Side-chain swaps in a minibinder against a fibronectin type III domain

The binder covers a mostly β-strand surface, with its adjoining loops, on a fibronectin type III domain-containing protein from Steroidobacter sp.

Target sequence: TLPAFSINVVDVSSGGAELSWTPPTQNTDGSTLTNLAGYRIAYGTSPQAMTQSIQVANPGITRYTMDNLSPGTYYFAVRAYTSNGTQSSNSNVFSKVVQ

Starting binder, 91 residues: GARILELKEYLYDDGTKAYDILYLDEKGNEWDIDIEFEENGIAFLNLNLISKEGKSYRPKGNYTFEYKKEEIEEKFKEILKLAIEKIKELQ

The two are predicted to dock like this:
């Protein structure tokens, strides 16, 4: 089972948000994670209903720059997934006010 | 010219079917075309421009569709055609 992991969200000069994270390297039982396939980003305007979904099917991607958001407060979480379709729980939920 | 470089298909343990397509446009930019079909009858198309170093995506379009499960193959073809048309508009 994949562990939860943390994300960071920072401002970008264009007025959006950049999500970044450190790739997981182990399963929850401590064994080596060898089949990481990518990430899924959930986001929305409510931390209880992050209904938008973006698949990042490249385990080498560790940043996602969002500069197409209208002004508002957004909540983000990321989960990792394996080539078998197994997913982690969501990361911490991060909020960001987009100007 | 413009062409699909790679297509990956996933079935997540929550039942979502997803397609991730690496697409090369006519100007030499690489795109991730993300198409997802959730069990609840909602599909997503996300268009992501891939940075030159290959480490980040920049979203260029996010679209939502309704679909019927028995029509998923036809809907996939429709959405992919739309994705390519949208990328041409953004070039």
């Amino acid at each position: 089972t994949l562990p939860a992991f943390s994300i960071n969200v920072v401002d970008v000069s264009s007025g959006g948000a950049e999500l970044s994270w450190t790739p997981p390297t182990q399963n929850t039982d401590g064994s080596t994670l060898t089949n990481l396939a990518g990430y899924r980003i959930a986001y929305g305007t409510s931390p209880q209903a992050m209904t938008q979904s973006i698949q990042v099917a490249n385990p080498g991607i560790t940043r996602y720059t969002m500069d197409n958001l209208s002004p508002g407060t957004y909540y983000f979480a990321v989960r990792a997934y394996t080539s078998n379709g197994t997913q982690s729980s969501n990361s911490n939920v991060f909020s960001k006010v987009v100007q | 010219g413009a062409r699909i470089l790679e297509l990956k298909e996933y079935l997540y343990d929550d039942g979502t079917k997803a397609y991730d397509i690496l697409y090369l446009d006519e100007k030499g930019n690489e795109w991730d075309i993300d198409i997802e079909f959730e069990e609840n009858g909602i599909a997503f198309l996300n268009l992501n421009l891939i940075s030159k170093e290959g480490k980040s995506y920049r979203p260029k379009g996010n679209y939502t569709f309704e679909y019927k499960k028995e029509e998923i193959e036809e809907k996939f073809k429709e959405i992919l055609k739309l994705a390519i048309e949208k990328i041409k508009e953004l070039q």

The covered surface includes the target's strand from Ser53 to Val56, the nearby Arg40 and Tyr81, and a stretch from Arg63 to Asp67. All structures and changes in binding here come from computation, and no experiment has checked them. Each step makes one or more swaps in the parent, the best binder so far, and compares the result with it.

1. The first step pairs D13E with D34N. Asp13, in a binder loop, hydrogen-bonds to the target's Gly85 and Gln87, while Asp34, on strand 3, bonds to the backbone and side chain of the target's Gln55. Put simply, the pair is predicted to make this binder stick less tightly, and it is dropped. The variant has no reliable placement on the target. Extra length at 13 or lost charge at 34 could be responsible.

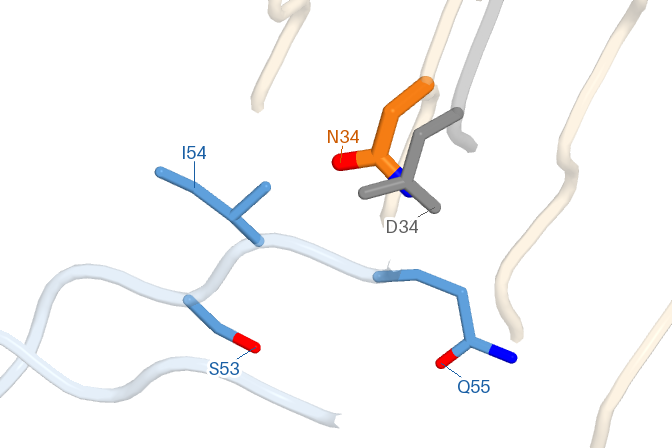
D34N near the target's Ser53, Ile54 and Gln55; in close-ups the old side chain is gray, the new one orange and the target's residues blue. Only one of the repeated predictions is pictured each time, with dashes for its possible hydrogen bonds; some don't hold up in repeat predictions, and the text doesn't count them.

2. Next come D34L and N46I. Asp34 holds the target's Gln55, and Asn46, on strand 4, bonds to the target's Ser53 backbone and rests against Ile54. The sequence containing both is predicted to bind more loosely and is set aside. Its position is uncertain, perhaps because neither hydrocarbon side chain can replace the hydrogen bonds to the target's strand.

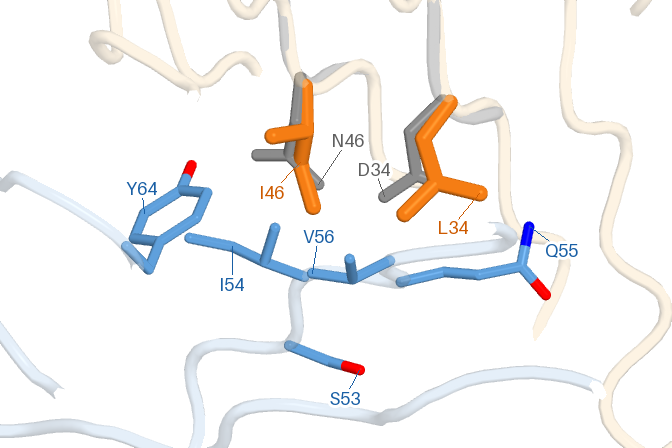
D34L and N46I, overlaid on the earlier pose, with the target's Ser53 to Val56 and Tyr64.

3. D34K reverses the charge facing the target's Gln55, and E38M replaces a strand 3 glutamate that only grazes the target's Ser53. The change seems to hurt predicted binding, so the parent stays. No dependable complex emerges. Every replacement of Asp34 has fared poorly, suggesting that a short acid suits the site, though none was tested alone.

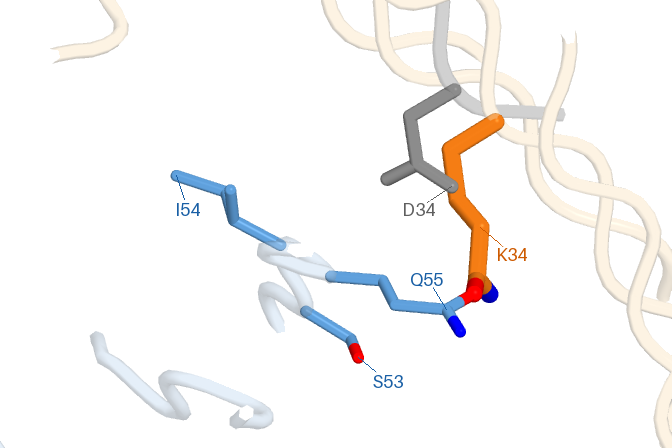
D34K with the target's Ser53, Ile54 and Gln55.

4. D13S and E36D shorten two acids. Asp13 contacts the target's Gly85 and Gln87; Glu36, on strand 3, forms a salt bridge with the target's Arg40 and bonds to Ser53 and Gln55. The prediction flags this pair as probably looser than the parent, which stays. With no trustworthy pose, one can only suggest that the shorter side chains fall short of their partners.

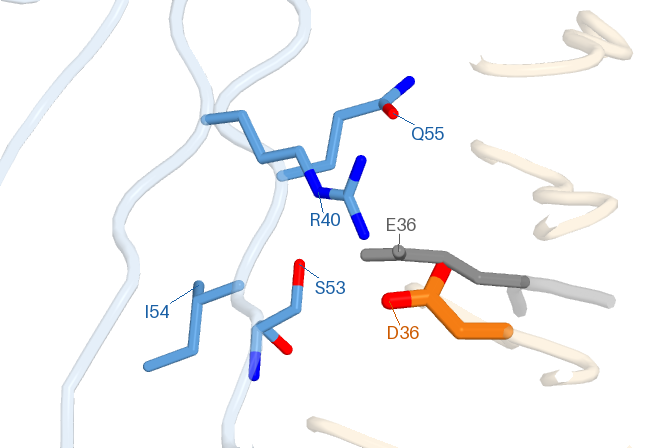
E36D with the target's Arg40, Ser53, Ile54 and Gln55.

5. This step combines E36H, F44L, K55Q and S56T. Besides Glu36 and its bridge to the target's Arg40, it alters Phe44, on strand 4 against the target's Ser53; Lys55, in a loop skimming the target's Ile61 to Arg63; and Ser56, on strand 5 against Arg63. In short, the set is expected to weaken the binder's hold and is discarded. The placement is again unreliable, and no single swap can be blamed.

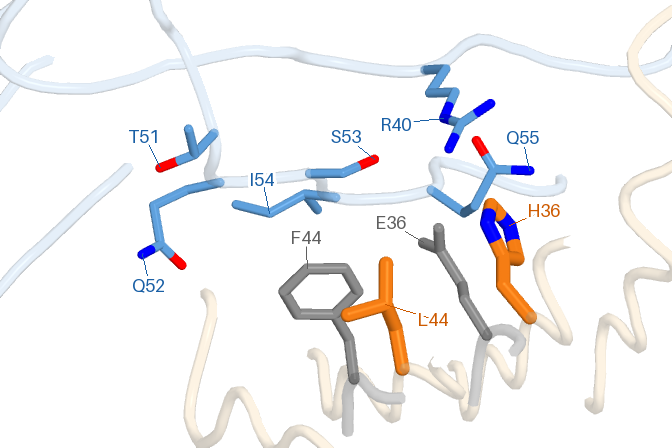
E36H and F44L with the target's Arg40 and Thr51 to Gln55.

6. R58S removes a strand 5 arginine that forms a salt bridge with the target's Asp67. The resulting sequence is predicted to bind about as tightly as before, and the parent is retained. Ser58 has no lasting partner, and the binder's Glu53 and Ser56 lose the target's Arg63. These contacts appear dispensable, perhaps because water competes well for exposed charges.

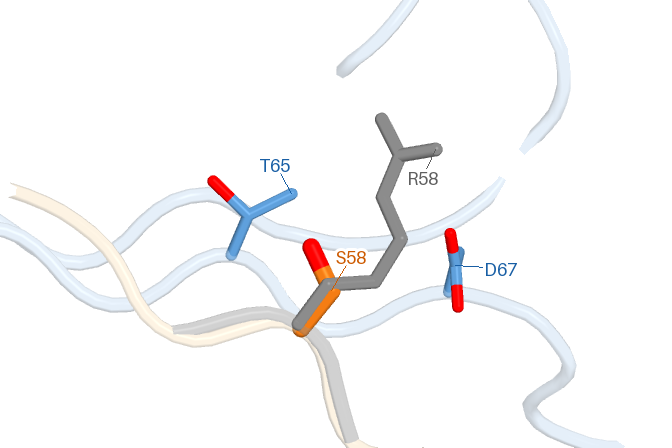
R58S with the target's Thr65 and Asp67.

7. N48H replaces a strand 4 asparagine that hydrogen-bonds to and lies against the target's Tyr64. The change seems to help predicted binding greatly, and this variant becomes the parent. His48 keeps both interactions, and its flat ring may fit the tyrosine better than an amide does. Farther away, the binder's Tyr10 trades the target's Gln55 and Ala57 for Ala37 and Ser83, so some of the gain may come from reseating.

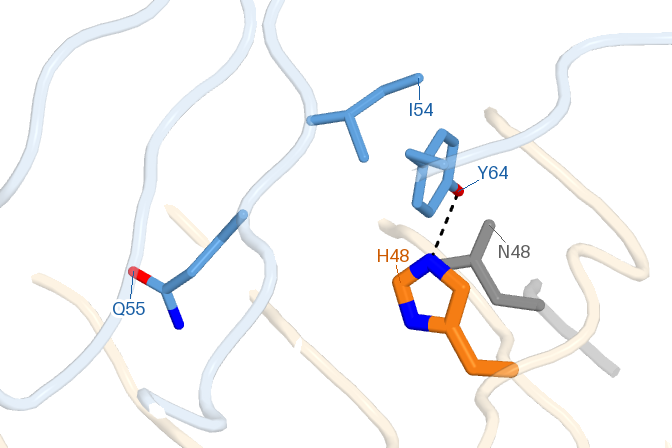
N48H with the target's Ile54, Gln55 and Tyr64.

8. F44V takes away a ring that now lies over the target's Gln52 and Ser53. The prediction marks it as probably looser than the parent, and Phe44 stays. Val44 only brushes the target's Thr51, and the binder shifts, undoing Tyr10's new contacts. A small branched side chain likely cannot cover this part of the strand.

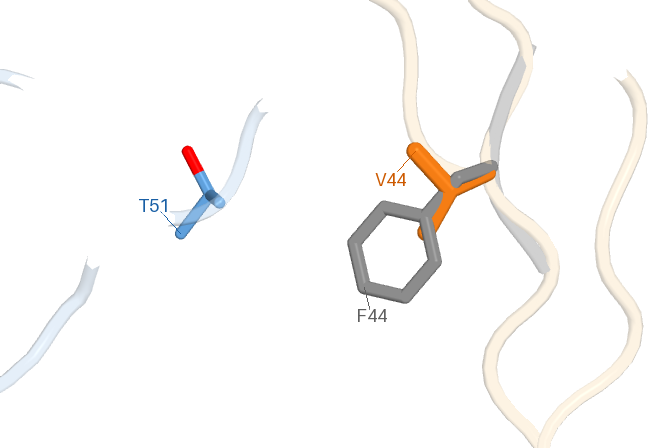
F44V with the target's Thr51, the old binder overlaid on the new pose.

9. T64E alters the binder's Thr64, on strand 5, which hydrogen-bonds to the target's Gln52. Put simply, it is predicted to make the binder stick far less tightly and is rejected. No credible pose remains. A long, charged glutamate may be unable to fit where the compact threonine makes its bond.

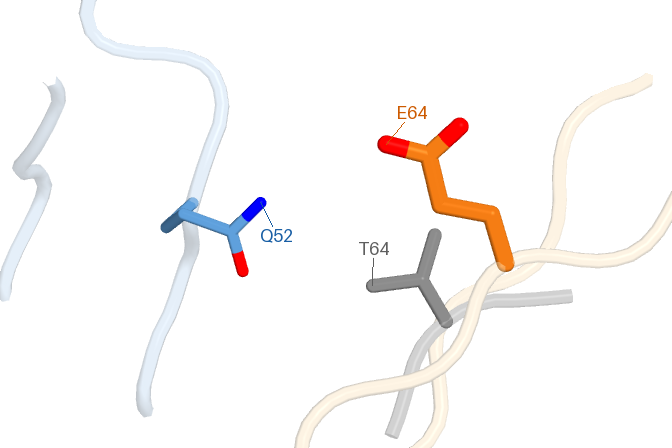
T64E with the target's Gln52.

10. S51N enlarges a binder loop residue that has no consistent contact with the target. The sequence containing it is predicted to bind much more loosely, so Ser51 stays. The complex becomes uncertain, and the contacts do not explain why; an effect on the loop's own shape is one possibility.

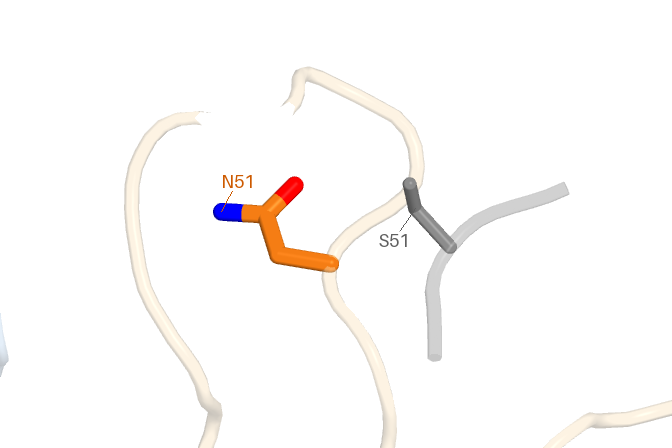
S51N, with no target residue near enough to draw.

11. Y12F and D20N come together. Tyr12, on strand 1, lies among the target's Arg40, Tyr81, Gly85 and Gln87 and hydrogen-bonds to Gln55; Asp20, on strand 2, touches the target's Ala57. The pair seems to help in the prediction and is carried forward. Phe12 keeps the ring's packing without the hydrogen bond, Asn20 stays against Ala57, and the binder's Thr16 now meets Arg40. The hydroxyl looks unnecessary, and a neutral amide may suit the nonpolar alanine, but either swap could supply the gain.

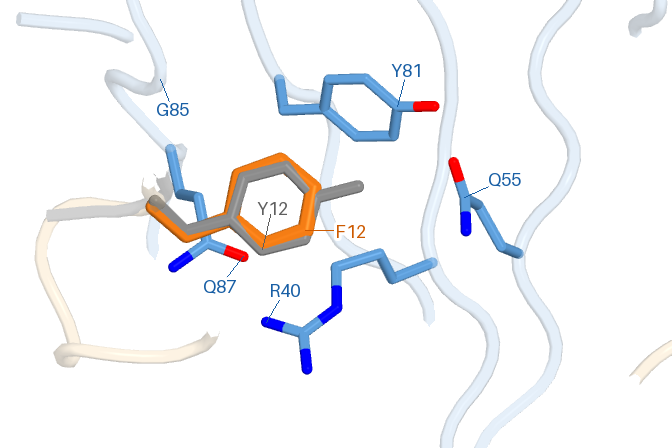
Y12F with the target's Arg40, Gln55, Tyr81, Gly85 and Gln87.

12. This step combines E36M, F44Y, P59L and N62Y. Glu36 bonds to the target's Arg40 and Ser53, and Phe44 covers Gln52 and Ser53. On strand 5, Pro59 touches the target's Tyr64 and Asn62 touches Ile54. The prediction flags the set as probably tighter, making it the new parent. Met36 gives up the salt bridge to lie along the target's Ser53 to Gln55, and Tyr44 bonds to the Thr51 backbone. Leu59 spans the target's Ile54 and Tyr64 and, with the backbone NH that proline lacks, can pair with Thr65. Tyr62 covers Gln52 and Ile54, bonding to Gln52 and the Ser53 backbone. Fuller burial of Ile54 plausibly helps, though the credit belongs to the group.

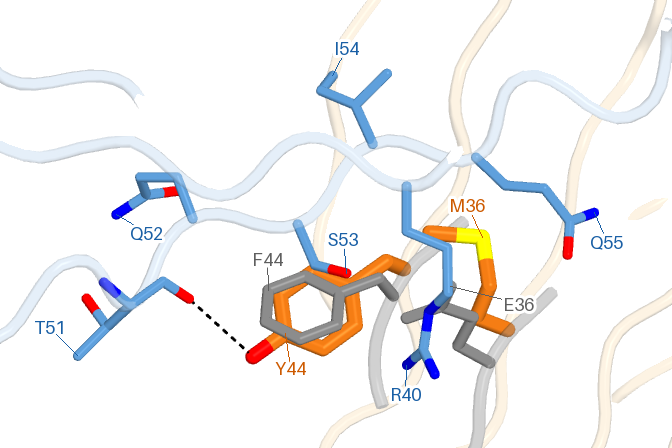
E36M and F44Y with the target's Arg40 and Thr51 to Gln55.

13. K8R replaces a strand 1 lysine with no regular partner on the target. In short, the binder is expected to stick much as before, and the swap is not kept. Arg8 reaches the backbone of the target's Ala57, but a hydrogen bond from so flexible a side chain may add little.

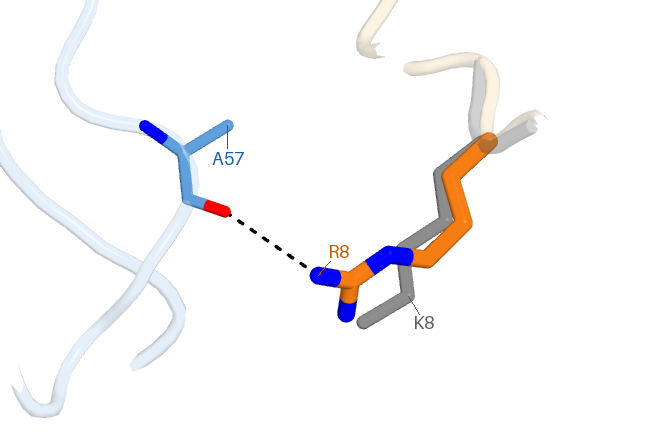
K8R with the target's Ala57.

14. S56L enlarges the serine resting against the target's Arg63. This sequence is predicted to bind with essentially unchanged tightness, and the parent stands. Leu56 finds no stable contact, and the binder's Lys55 loses its backbone pairing with the target's Thr62 and Arg63. Gains elsewhere, including a salt bridge from the binder's Asp14 to the target's Arg79, may compensate.

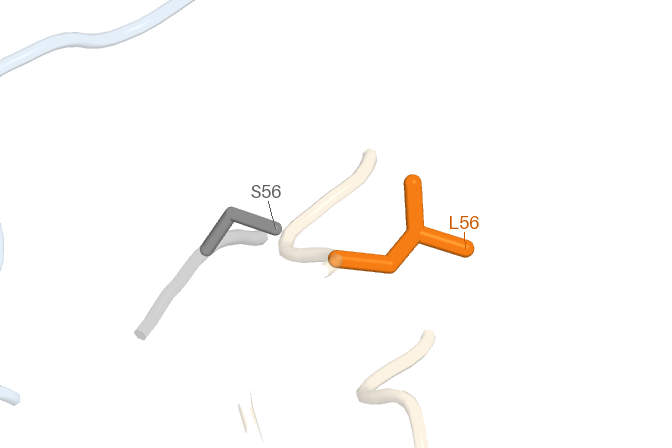
S56L, the old binder overlaid on the new pose, with no target residue near enough to draw.

15. D32F puts a ring in place of a strand 3 aspartate that just reaches the target's Asn58. The change seems to do next to nothing to predicted binding and is left behind. Phe32 makes no persistent contact, so its hydrophobic surface presumably has nothing to bury against.

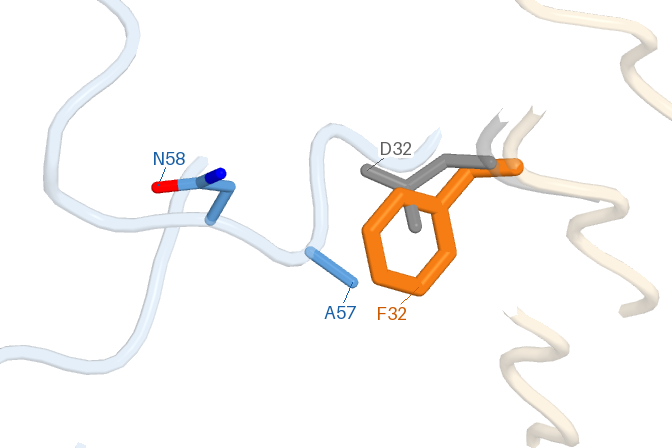
D32F with the target's Ala57 and Asn58.

16. Y62A removes the ring that covers the target's Gln52 and Ile54 and bonds to Gln52 and Ser53. The prediction marks it as probably far looser than the parent, so Tyr62 stays. Ala62 loses touch with the target, while the binder's Leu59 leaves Ile54 and its Asn46 loses the Ser53 bond. This lone swap suggests that Tyr62 both grips the target and steadies neighboring contacts.

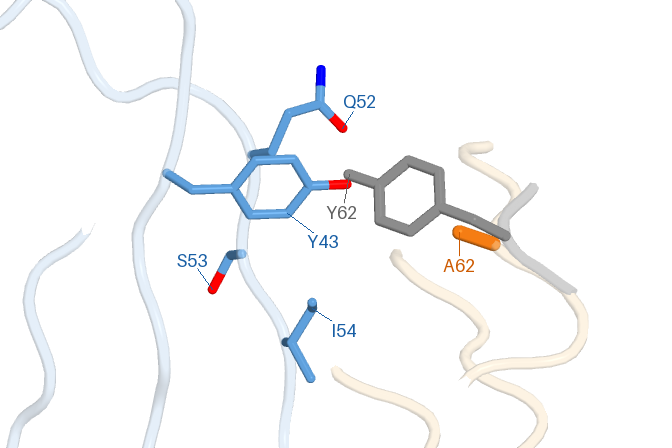
Y62A with the target's Tyr43, Gln52, Ser53 and Ile54.

17. K8R and S56L now come together, replacing the unpartnered Lys8 and the Ser56 beside the target's Arg63. Put simply, the pair is predicted to leave binding about the same and is not adopted. Arg8 has no steady partner this time, and Leu56 only grazes the target's Ile61. Both positions appear peripheral.

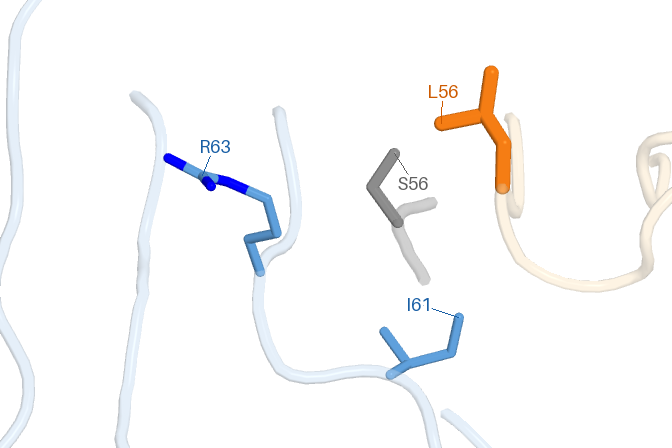
S56L with the target's Ile61 and Arg63.

The best design overall comes from step 12 and carries Y12F, D20N, E36M, F44Y, N48H, P59L and N62Y. It is predicted to bind far better than the start, with a confidently modelled interface.

Final binder: GARILELKEYLFDDGTKAYNILYLDEKGNEWDIDIMFEENGIAYLNLHLISKEGKSYRLKGYYTFEYKKEEIEEKFKEILKLAIEKIKELQ

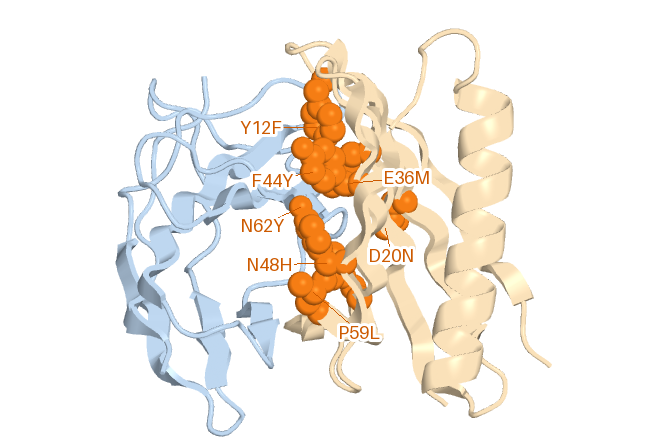
The final complex, with the target pale blue, the binder pale orange and side chains that differ from the start as orange spheres.

For this target, the predictions favor covering the strand from Gln52 to Gln55 and the nearby Tyr64 with side chains that pack well and still offer hydrogen bonds. The clearest evidence is for histidine at binder position 48, tyrosine at 62, an aromatic ring at 44 and threonine at 64. Methionine at 36 and leucine at 59, around the target's Ile54, are supported only as part of a group, as are phenylalanine at 12, against the target's Arg40 and Tyr81, and asparagine at 20. Keeping the binder's Asp13, Asp34 and Asn46 looks prudent, although each was changed only alongside other residues.

The predictions disfavor valine at binder position 44, alanine at 62, glutamate at 64 and asparagine at 51. They show little reward for extra bulk at 8, 32 or 56, and little dependence on the salt bridge to the target's Asp67.